# Mutating a nanobody against a bacterial response regulator

The target was a bacterial response regulator transcription factor.

Target sequence: MDSNPVSNPRILVVLEDDSLFAILSYKLERQGFQVSRASDGIQALERMEQQYFELLLIDILIQKLDGFQVMREIQQREQVQEPGAMVVISAREDEDDILSAFRLGCVDYVTIPFSINVLIARLYNALKHVQHSPVRTG

Starting nanobody, numbered sequentially along the chain: QVQLVESGGGLVQSGDSLRLSCTASGRTSDIDAIGWYRQAPGKRRELVADIFGEDDTFYADSVKGRFTISRDNTKDTVYLQMNSLKPEDTAVYYCNALVLSTGTHYWGKGTQVTVSS

Structure prediction before any mutation:
Amino acid sequence: MDSNPVSNPRILVVLEDDSLFAILSYKLERQGFQVSRASDGIQALERMEQQYFELLLIDILIQKLDGFQVMREIQQREQVQEPGAMVVISAREDEDDILSAFRLGCVDYVTIPFSINVLIARLYNALKHVQHSPVRTG
Amino acid sequence: QVQLVESGGGLVQSGDSLRLSCTASGRTSDIDAIGWYRQAPGKRRELVADIFGEDDTFYADSVKGRFTISRDNTKDTVYLQMNSLKPEDTAVYYCNALVLSTGTHYWGKGTQVTVSS
Repeated sequence: MDSNPVSNPRILVVLEDDSLFAILSYKLERQGFQVSRASDGIQALERMEQQYFELLLIDILIQKLDGFQVMREIQQREQVQEPGAMVVISAREDEDDILSAFRLGCVDYVTIPFSINVLIARLYNALKHVQHSPVRTG
Repeated sequence: QVQLVESGGGLVQSGDSLRLSCTASGRTSDIDAIGWYRQAPGKRRELVADIFGEDDTFYADSVKGRFTISRDNTKDTVYLQMNSLKPEDTAVYYCNALVLSTGTHYWGKGTQVTVSS
């Protein structure tokens, strides 16, 4: 049994790319993550209304509500359980977009293309910012 | 660049089997995942099956246990064995290759699978 405060962290992955999600989900589950998916911005908010996630991994370029809109709605909607940490993963690499994401509270911004192993390392680093997480509730 | 050529589609009856094949050419060593999407009329294109890494696989819930993805020794040809076909499997099936280093998807032109009841 892992003695760390966050054992088997819950991650919500918000990506439209099915094949990228499949690879990420496989790798993350091997690392002990409990992976949930949303394929658009509205579904992402619905998932976060239903349960708490230690991590949100979210693309900006998603349908219905883009990633900026989702992050803004997290702050505004009382029924949404704010994730422990937010990491953006996106092909949008303009400085203004990156700065906007940080202003909205993300702790890291990973541009596409990326190394899967480096992304996983960055997610573990983001978990360090989730040090006040309560006893995990499944 | 990567080029994909599909074959094996057709018209079959419910309960029948079909095997699709997809041959990749060009810079195939860059491919991280290769597999099959499908698109039925009025529906969004959805991932059906993917193969990546050392023959690690993914299947959509709707096809688990009925479809099997595999590839040949060169890893340049990918097969989708489709058993116990149902009318809801009717779609255009597209081969797709994902190259993570560029974030690029390459698509075949698609092959029609029609399952009559």

All structures and effects on binding were computed, and none was measured.

## The CDR3 flank and its neighbours

Should the binder carry T102V/H105K, the first round predicted, its affinity would fall sharply. In CDR3, T102 had only grazed target P113, whereas H105 had packed and hydrogen-bonded against target D17. Lysine could in principle pair with that aspartate, but the variant could not be placed reliably.

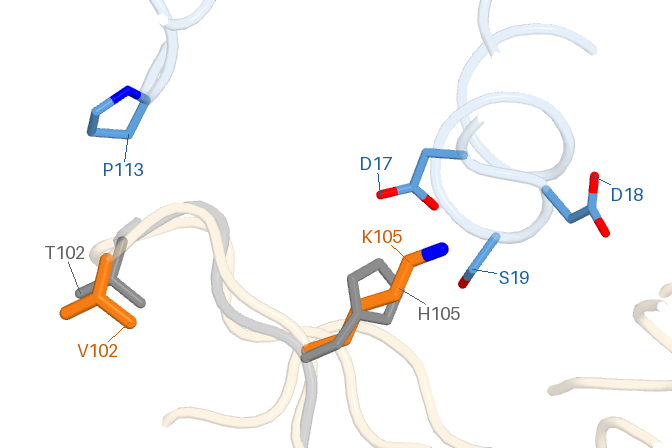
T102V/H105K laid onto the parent pose near target D17, D18, S19 and P113, with old side chains gray, new ones orange and target residues blue. Only one of the repeated predictions is pictured each time, with dashes for its possible hydrogen bonds; only those that persist from model to model count as bonds in the text.

With A33S/H105K in place, the target was predicted to be engaged far worse than by the parent sequence. A33 in CDR1 had rested on target I23, and again no dependable pose emerged. The shared H105K suggested that a flexible lysine replaced the histidine ring poorly, though it was never tested alone.

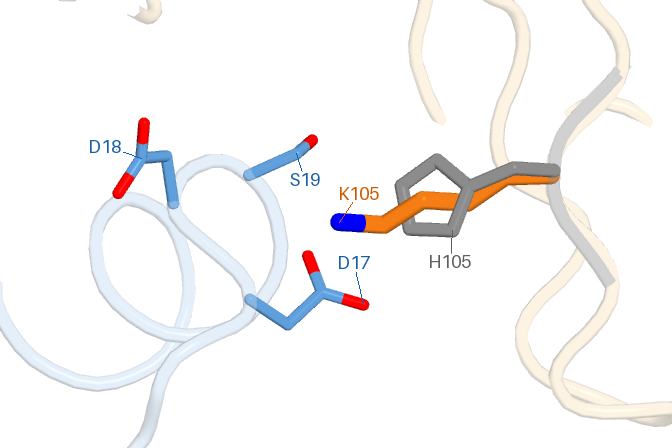
H105K laid onto the parent pose beside target D17, D18 and S19.

## CDR2 and the hydrophobic patch by CDR3

Computed against the parent sequence, D56L/F58L came out strongly negative for binding. In CDR2, D56 had packed and hydrogen-bonded against target Y26, and F58 had covered target A22. The leucines removed both a hydrogen-bond acceptor and an aromatic ring, and the pose became uncertain.

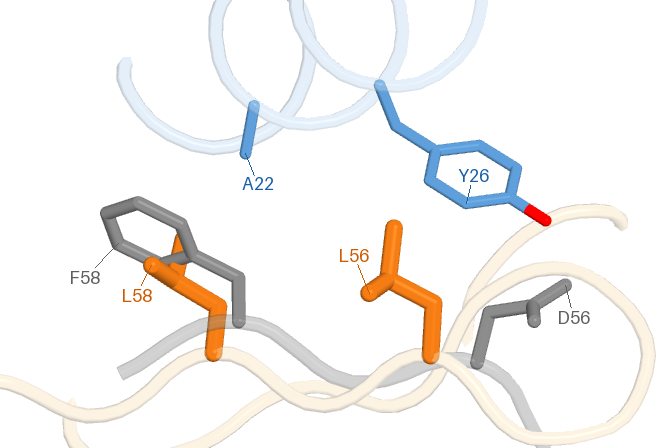
D56L/F58L near target A22 and Y26.

Under D56S/L100Y, predicted affinity went down steeply. Serine may have been too short to reach target Y26, or tyrosine too bulky where L100 in CDR3 had met target I116. Without a trustworthy pose, neither idea could be checked.

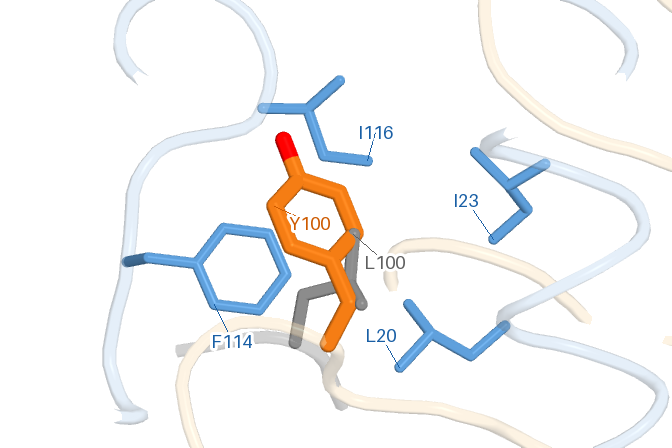
L100Y near target L20, I23, F114 and I116.

L100G/S101T came next, and modelled binding deteriorated. Glycine removed the side chain that had touched target I116, while S101 had merely brushed target P113. Lost hydrophobic packing seemed the likelier cause, although the variant's placement was unclear.

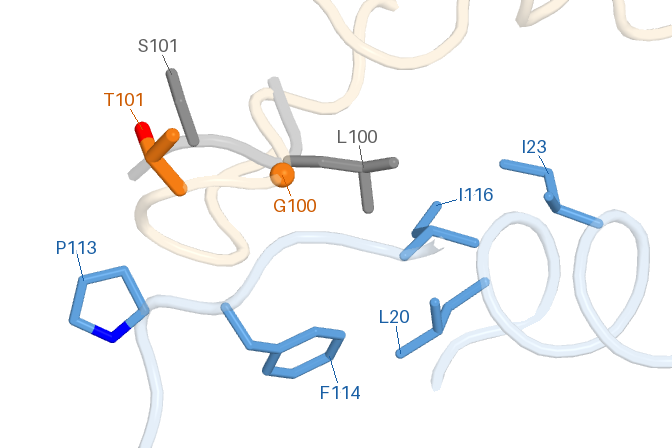
L100G/S101T near target L20, I23, P113, F114 and I116.

Were the binder to carry D56L/L100F, its affinity was expected to drop heavily. The pair gave up the hydrogen bond to target Y26 and put a ring where leucine had met target I116. No reliable complex formed in the model, so the two effects stayed entangled.

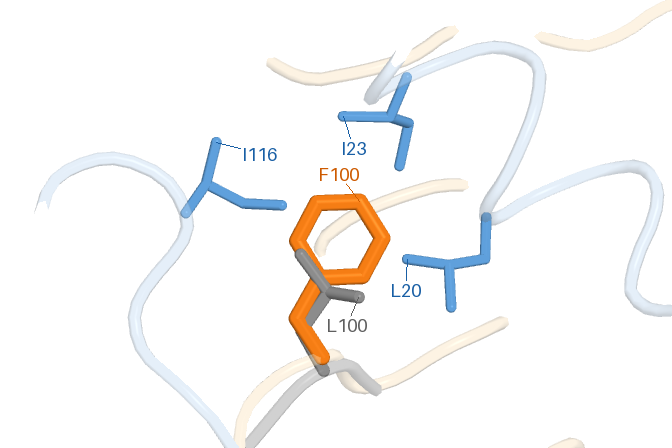
L100F laid onto the parent pose near target L20, I23 and I116.

With D56E/L100I in place, predicted engagement was better than the parent's. E56 kept the hydrogen bond and packing with target Y26. Where leucine had reached only target I116, isoleucine also met L20, I23 and F114, suggesting that its branched shape suited this nonpolar patch. Binder Y37 lost its packing on target D18. Neither mutation was isolated, and both entered the parent sequence.

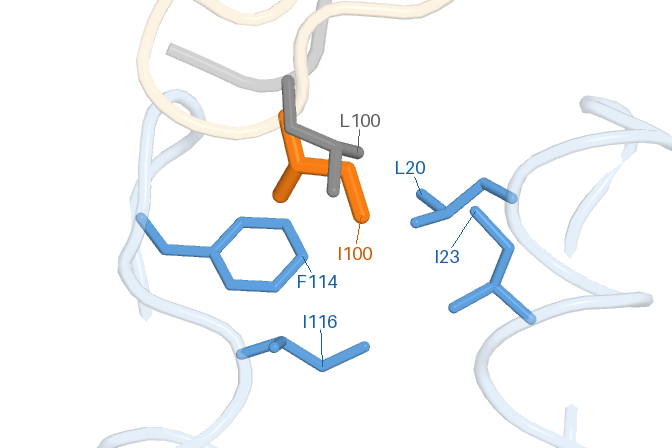
L100I among target L20, I23, F114 and I116.

## The CDR3 base and the CDR1 edge

Computed for L98I/T102F, the outcome was strongly negative for binding. L98 in CDR3 had lain against target S19 and L20, and T102 had hardly touched target P113. Branching nearer the backbone at 98 or added bulk at 102 might have interfered, but no firm pose was available to tell.

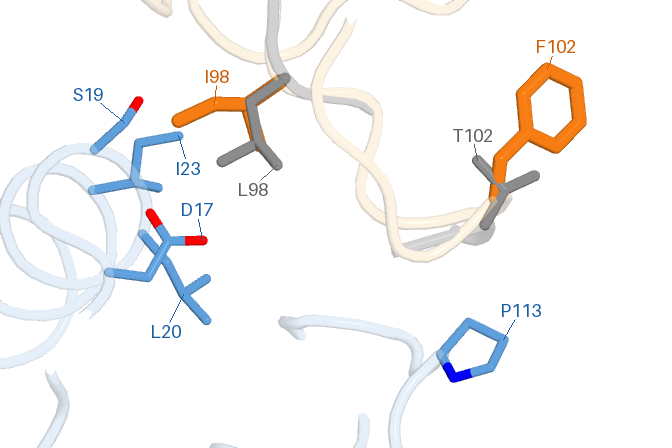
L98I/T102F laid onto the parent pose near target D17, S19, L20, I23 and P113.

Under D50S/L98R, expected affinity went down. R98 formed a salt bridge with target D17 but gave up the packing on S19 and L20, and in CDR2, S50 lacked aspartate's hydrogen bond to target S19. Nearby contacts shifted too, with binder Y37 losing its bond to the target S19 backbone. The new charge pair apparently did not repay these losses.

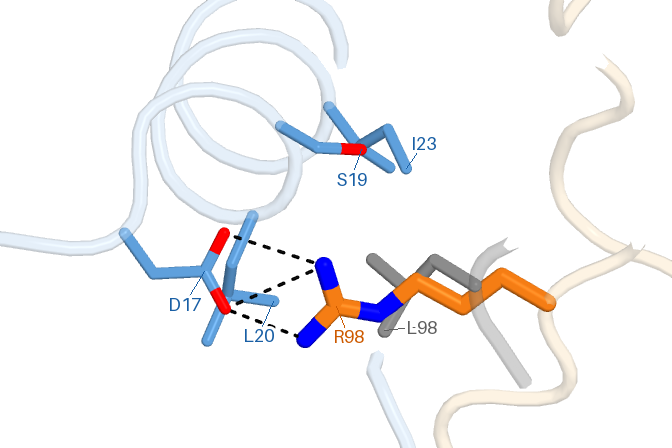
L98R near target D17, S19, L20 and I23.

For D32S/S101K, computed binding deteriorated. Position 32 in CDR1 only skimmed target I23 before and after, and K101 still grazed target P113 while losing serine's faint touch on F114. Such small contact changes did not explain the decline.

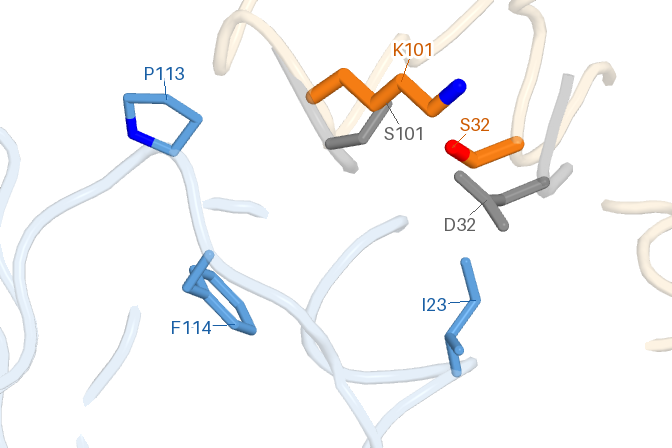
D32S/S101K near target I23, P113 and F114.

## The aromatic residues of CDR2

If the binder carried A33S/F52V, its affinity was predicted to fall. S33 still lay on target I23, and V52 kept phenylalanine's partners, target I23 and Y26, while adding A22. Binder Y37 even gained a hydrogen bond to target S19. The contacts thus offered no clear cause, though a smaller side chain at 52 and a polar one at 33 may have covered this helix less well.

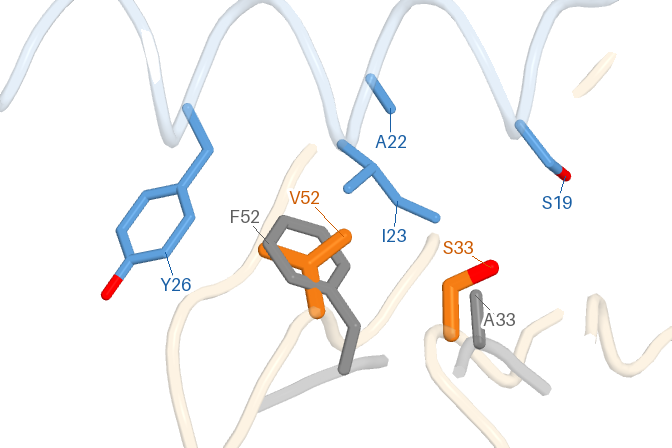
A33S/F52V near target S19, A22, I23 and Y26.

With D32G/F58L in place, the modelled binder engaged the target worse than the parent did. G32 had no steady contact, while L58 extended from target A22 to I23 and Y26, and binder S101 gained a backbone hydrogen bond to target F114. However, binder A33 left target I23, and I100 left target L20 and F114, so the gains may have cost packing elsewhere.

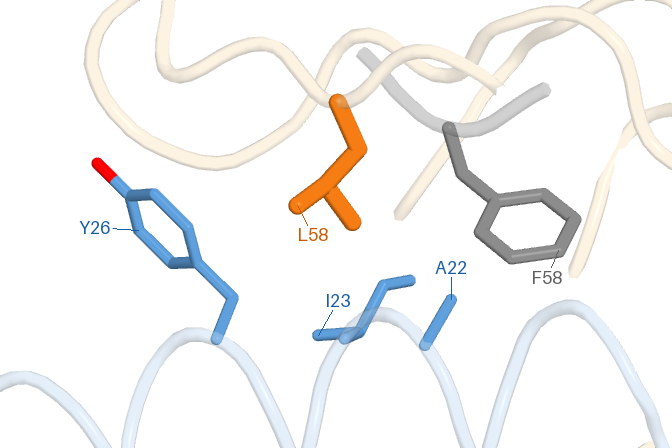
F58L near target A22, I23 and Y26.

## The centre of CDR3

Computed against the parent, L98I/I100L was heavily negative for binding. I98 only brushed target S19 and L20, where leucine had packed, and L100 retreated to target I116 alone. Binder H105 also lost its packing on target D17. Merely exchanging two isomers suggested that shape mattered here as well as hydrophobicity.

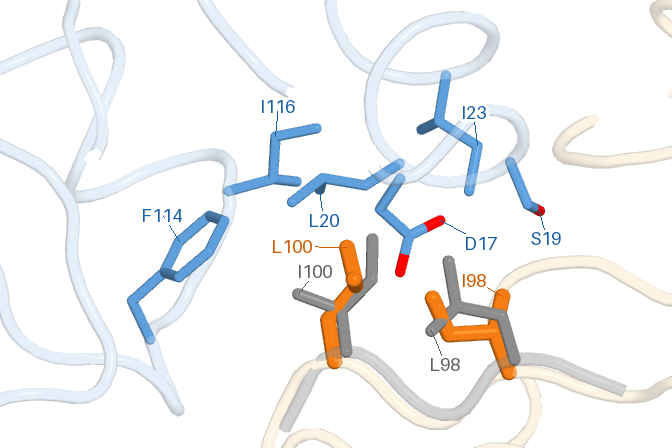
L98I/I100L near target D17, S19, L20, I23, F114 and I116.

Under L98F/G103F, predicted affinity went up. F98 preserved the packing on target S19 and L20. G103 had scarcely touched target I112 and P113, but F103 packed against D17, L20 and I112. Binder Y37 regained target D18 and added a hydrogen bond to S19, though I100 lost target L20. The rings plausibly buried more surface, and both were carried forward.

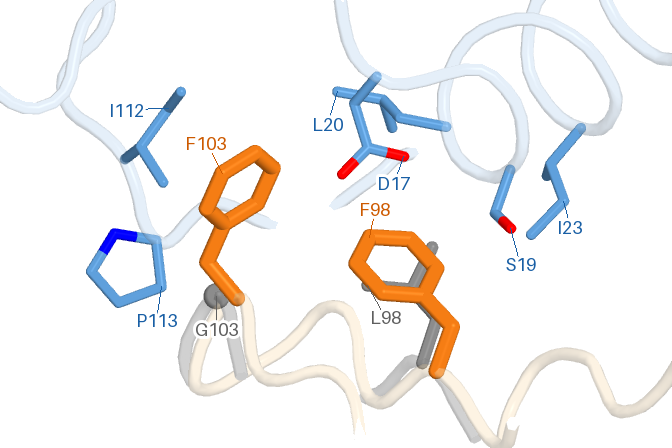
L98F/G103F near target D17, S19, L20, I23, I112 and P113.

I100P/H105R followed, and computed binding deteriorated severely. I100 had packed on target I23 and I116, and H105 had bonded to target D17. Proline may have distorted the loop, and arginine may have fitted poorly despite its complementary charge, but the pose was too uncertain to say.

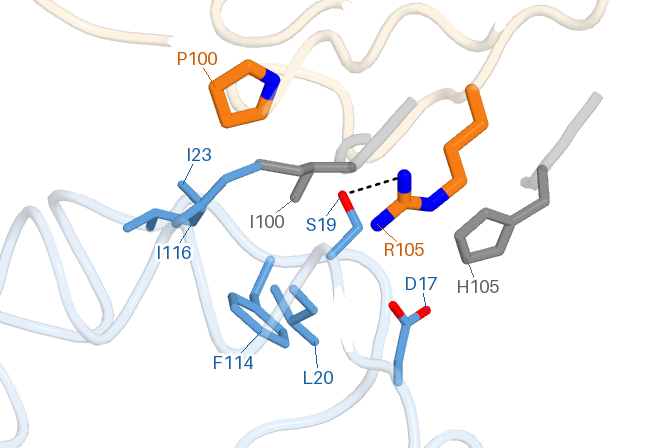
I100P/H105R near target D17, S19, L20, I23, F114 and I116.

Should the binder carry I100L/H105S, the model indicated, its affinity would fall a long way. The pair replaced the isoleucine on target I23 and I116 and the histidine on target D17. As with every other replacement of H105, no credible pose resulted, though I100L could also have contributed.

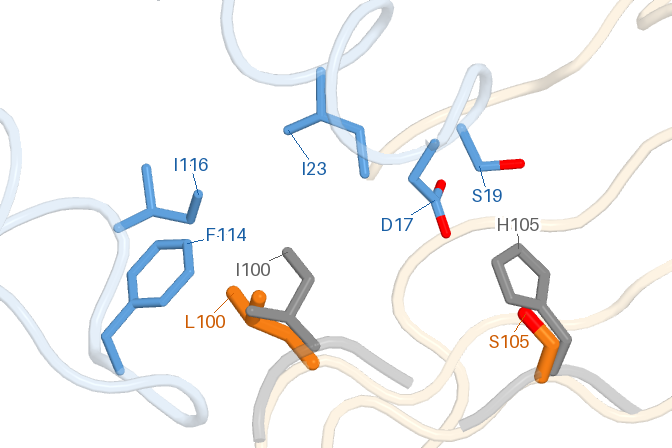
I100L/H105S laid onto the parent pose near target D17, S19, I23, F114 and I116.

## CDR2 and CDR3 together

With E56D/F98L in place, predicted engagement was far worse than the parent's. Both reverted residues kept their partners, target Y26 for D56 and target S19 and L20 for L98. The losses were in the binder framework, where Y37 dropped a hydrogen bond to target S19 and L47 its backbone bond to target D18. The larger side chains, one or both, may have seated the binder so that these could form.

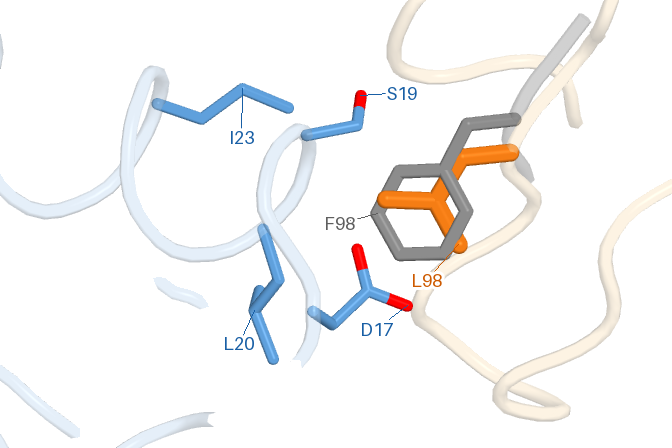
F98L near target D17, S19, L20 and I23.

Computed against the parent, F58Y/F103T came out positive for binding. Y58 packed on target A22 as phenylalanine had. T103 kept target I112 but released D17 and L20, and binder S101 gained a backbone hydrogen bond with target F114. The smaller residue may have let the loop settle closer, although the tyrosine's share was unknown. Both mutations were kept.

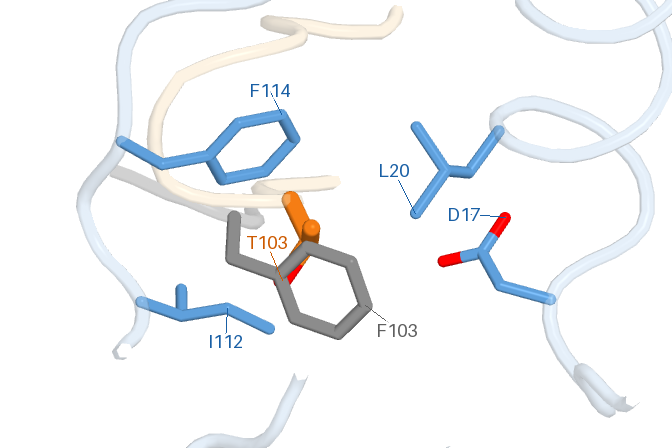
F103T near target D17, L20, I112 and F114.

## The interface as a whole

The best design carried D56E/F58Y/L98F/L100I/G103T. It had a confidently modelled interface and was predicted to bind far better than the starting nanobody.

Final sequence: QVQLVESGGGLVQSGDSLRLSCTASGRTSDIDAIGWYRQAPGKRRELVADIFGEDETYYADSVKGRFTISRDNTKDTVYLQMNSLKPEDTAVYYCNAFVISTTTHYWGKGTQVTVSS

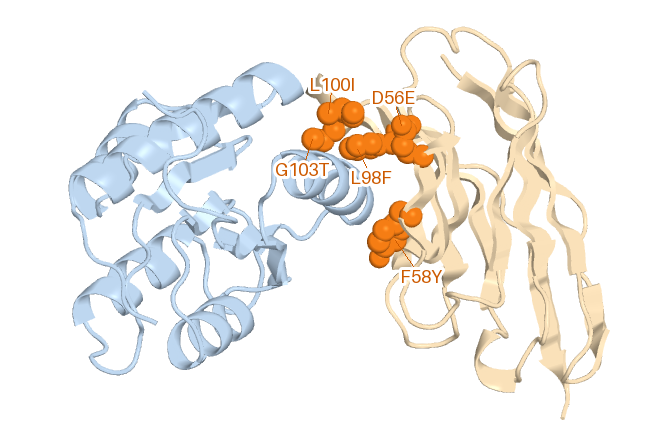
The final complex, with the target pale blue, the binder pale orange and side chains differing from the start as orange spheres.

Because mutations came in pairs, single-position preferences remained inferences. In CDR3, the predictions favored a hydrophobic core of phenylalanine at 98, against target D17, S19, L20 and I23, and isoleucine at 100, against target I23, F114 and I116. Beside it they favored a compact threonine at 103 on target I112, and S101 with its backbone bonded to target F114.

In CDR2, they favored aromatic rings at 52 and 58 over target A22, I23 and Y26, with glutamate at 56 hydrogen-bonding to Y26. The target's polar D17 to S19 stretch was held by binder H105 and by framework residues Y37 and L47.

The predictions argued against variants that replaced H105, even with a positive charge, removed the acid at 56, or put leucine or valine in place of the CDR2 rings. Isoleucine or arginine at 98, and glycine, proline, aromatics or a return to leucine at 100, also went with weaker predicted binding. Well-fitted packing that preserved the surrounding hydrogen bonds appeared to matter more than simply adding contacts or charge.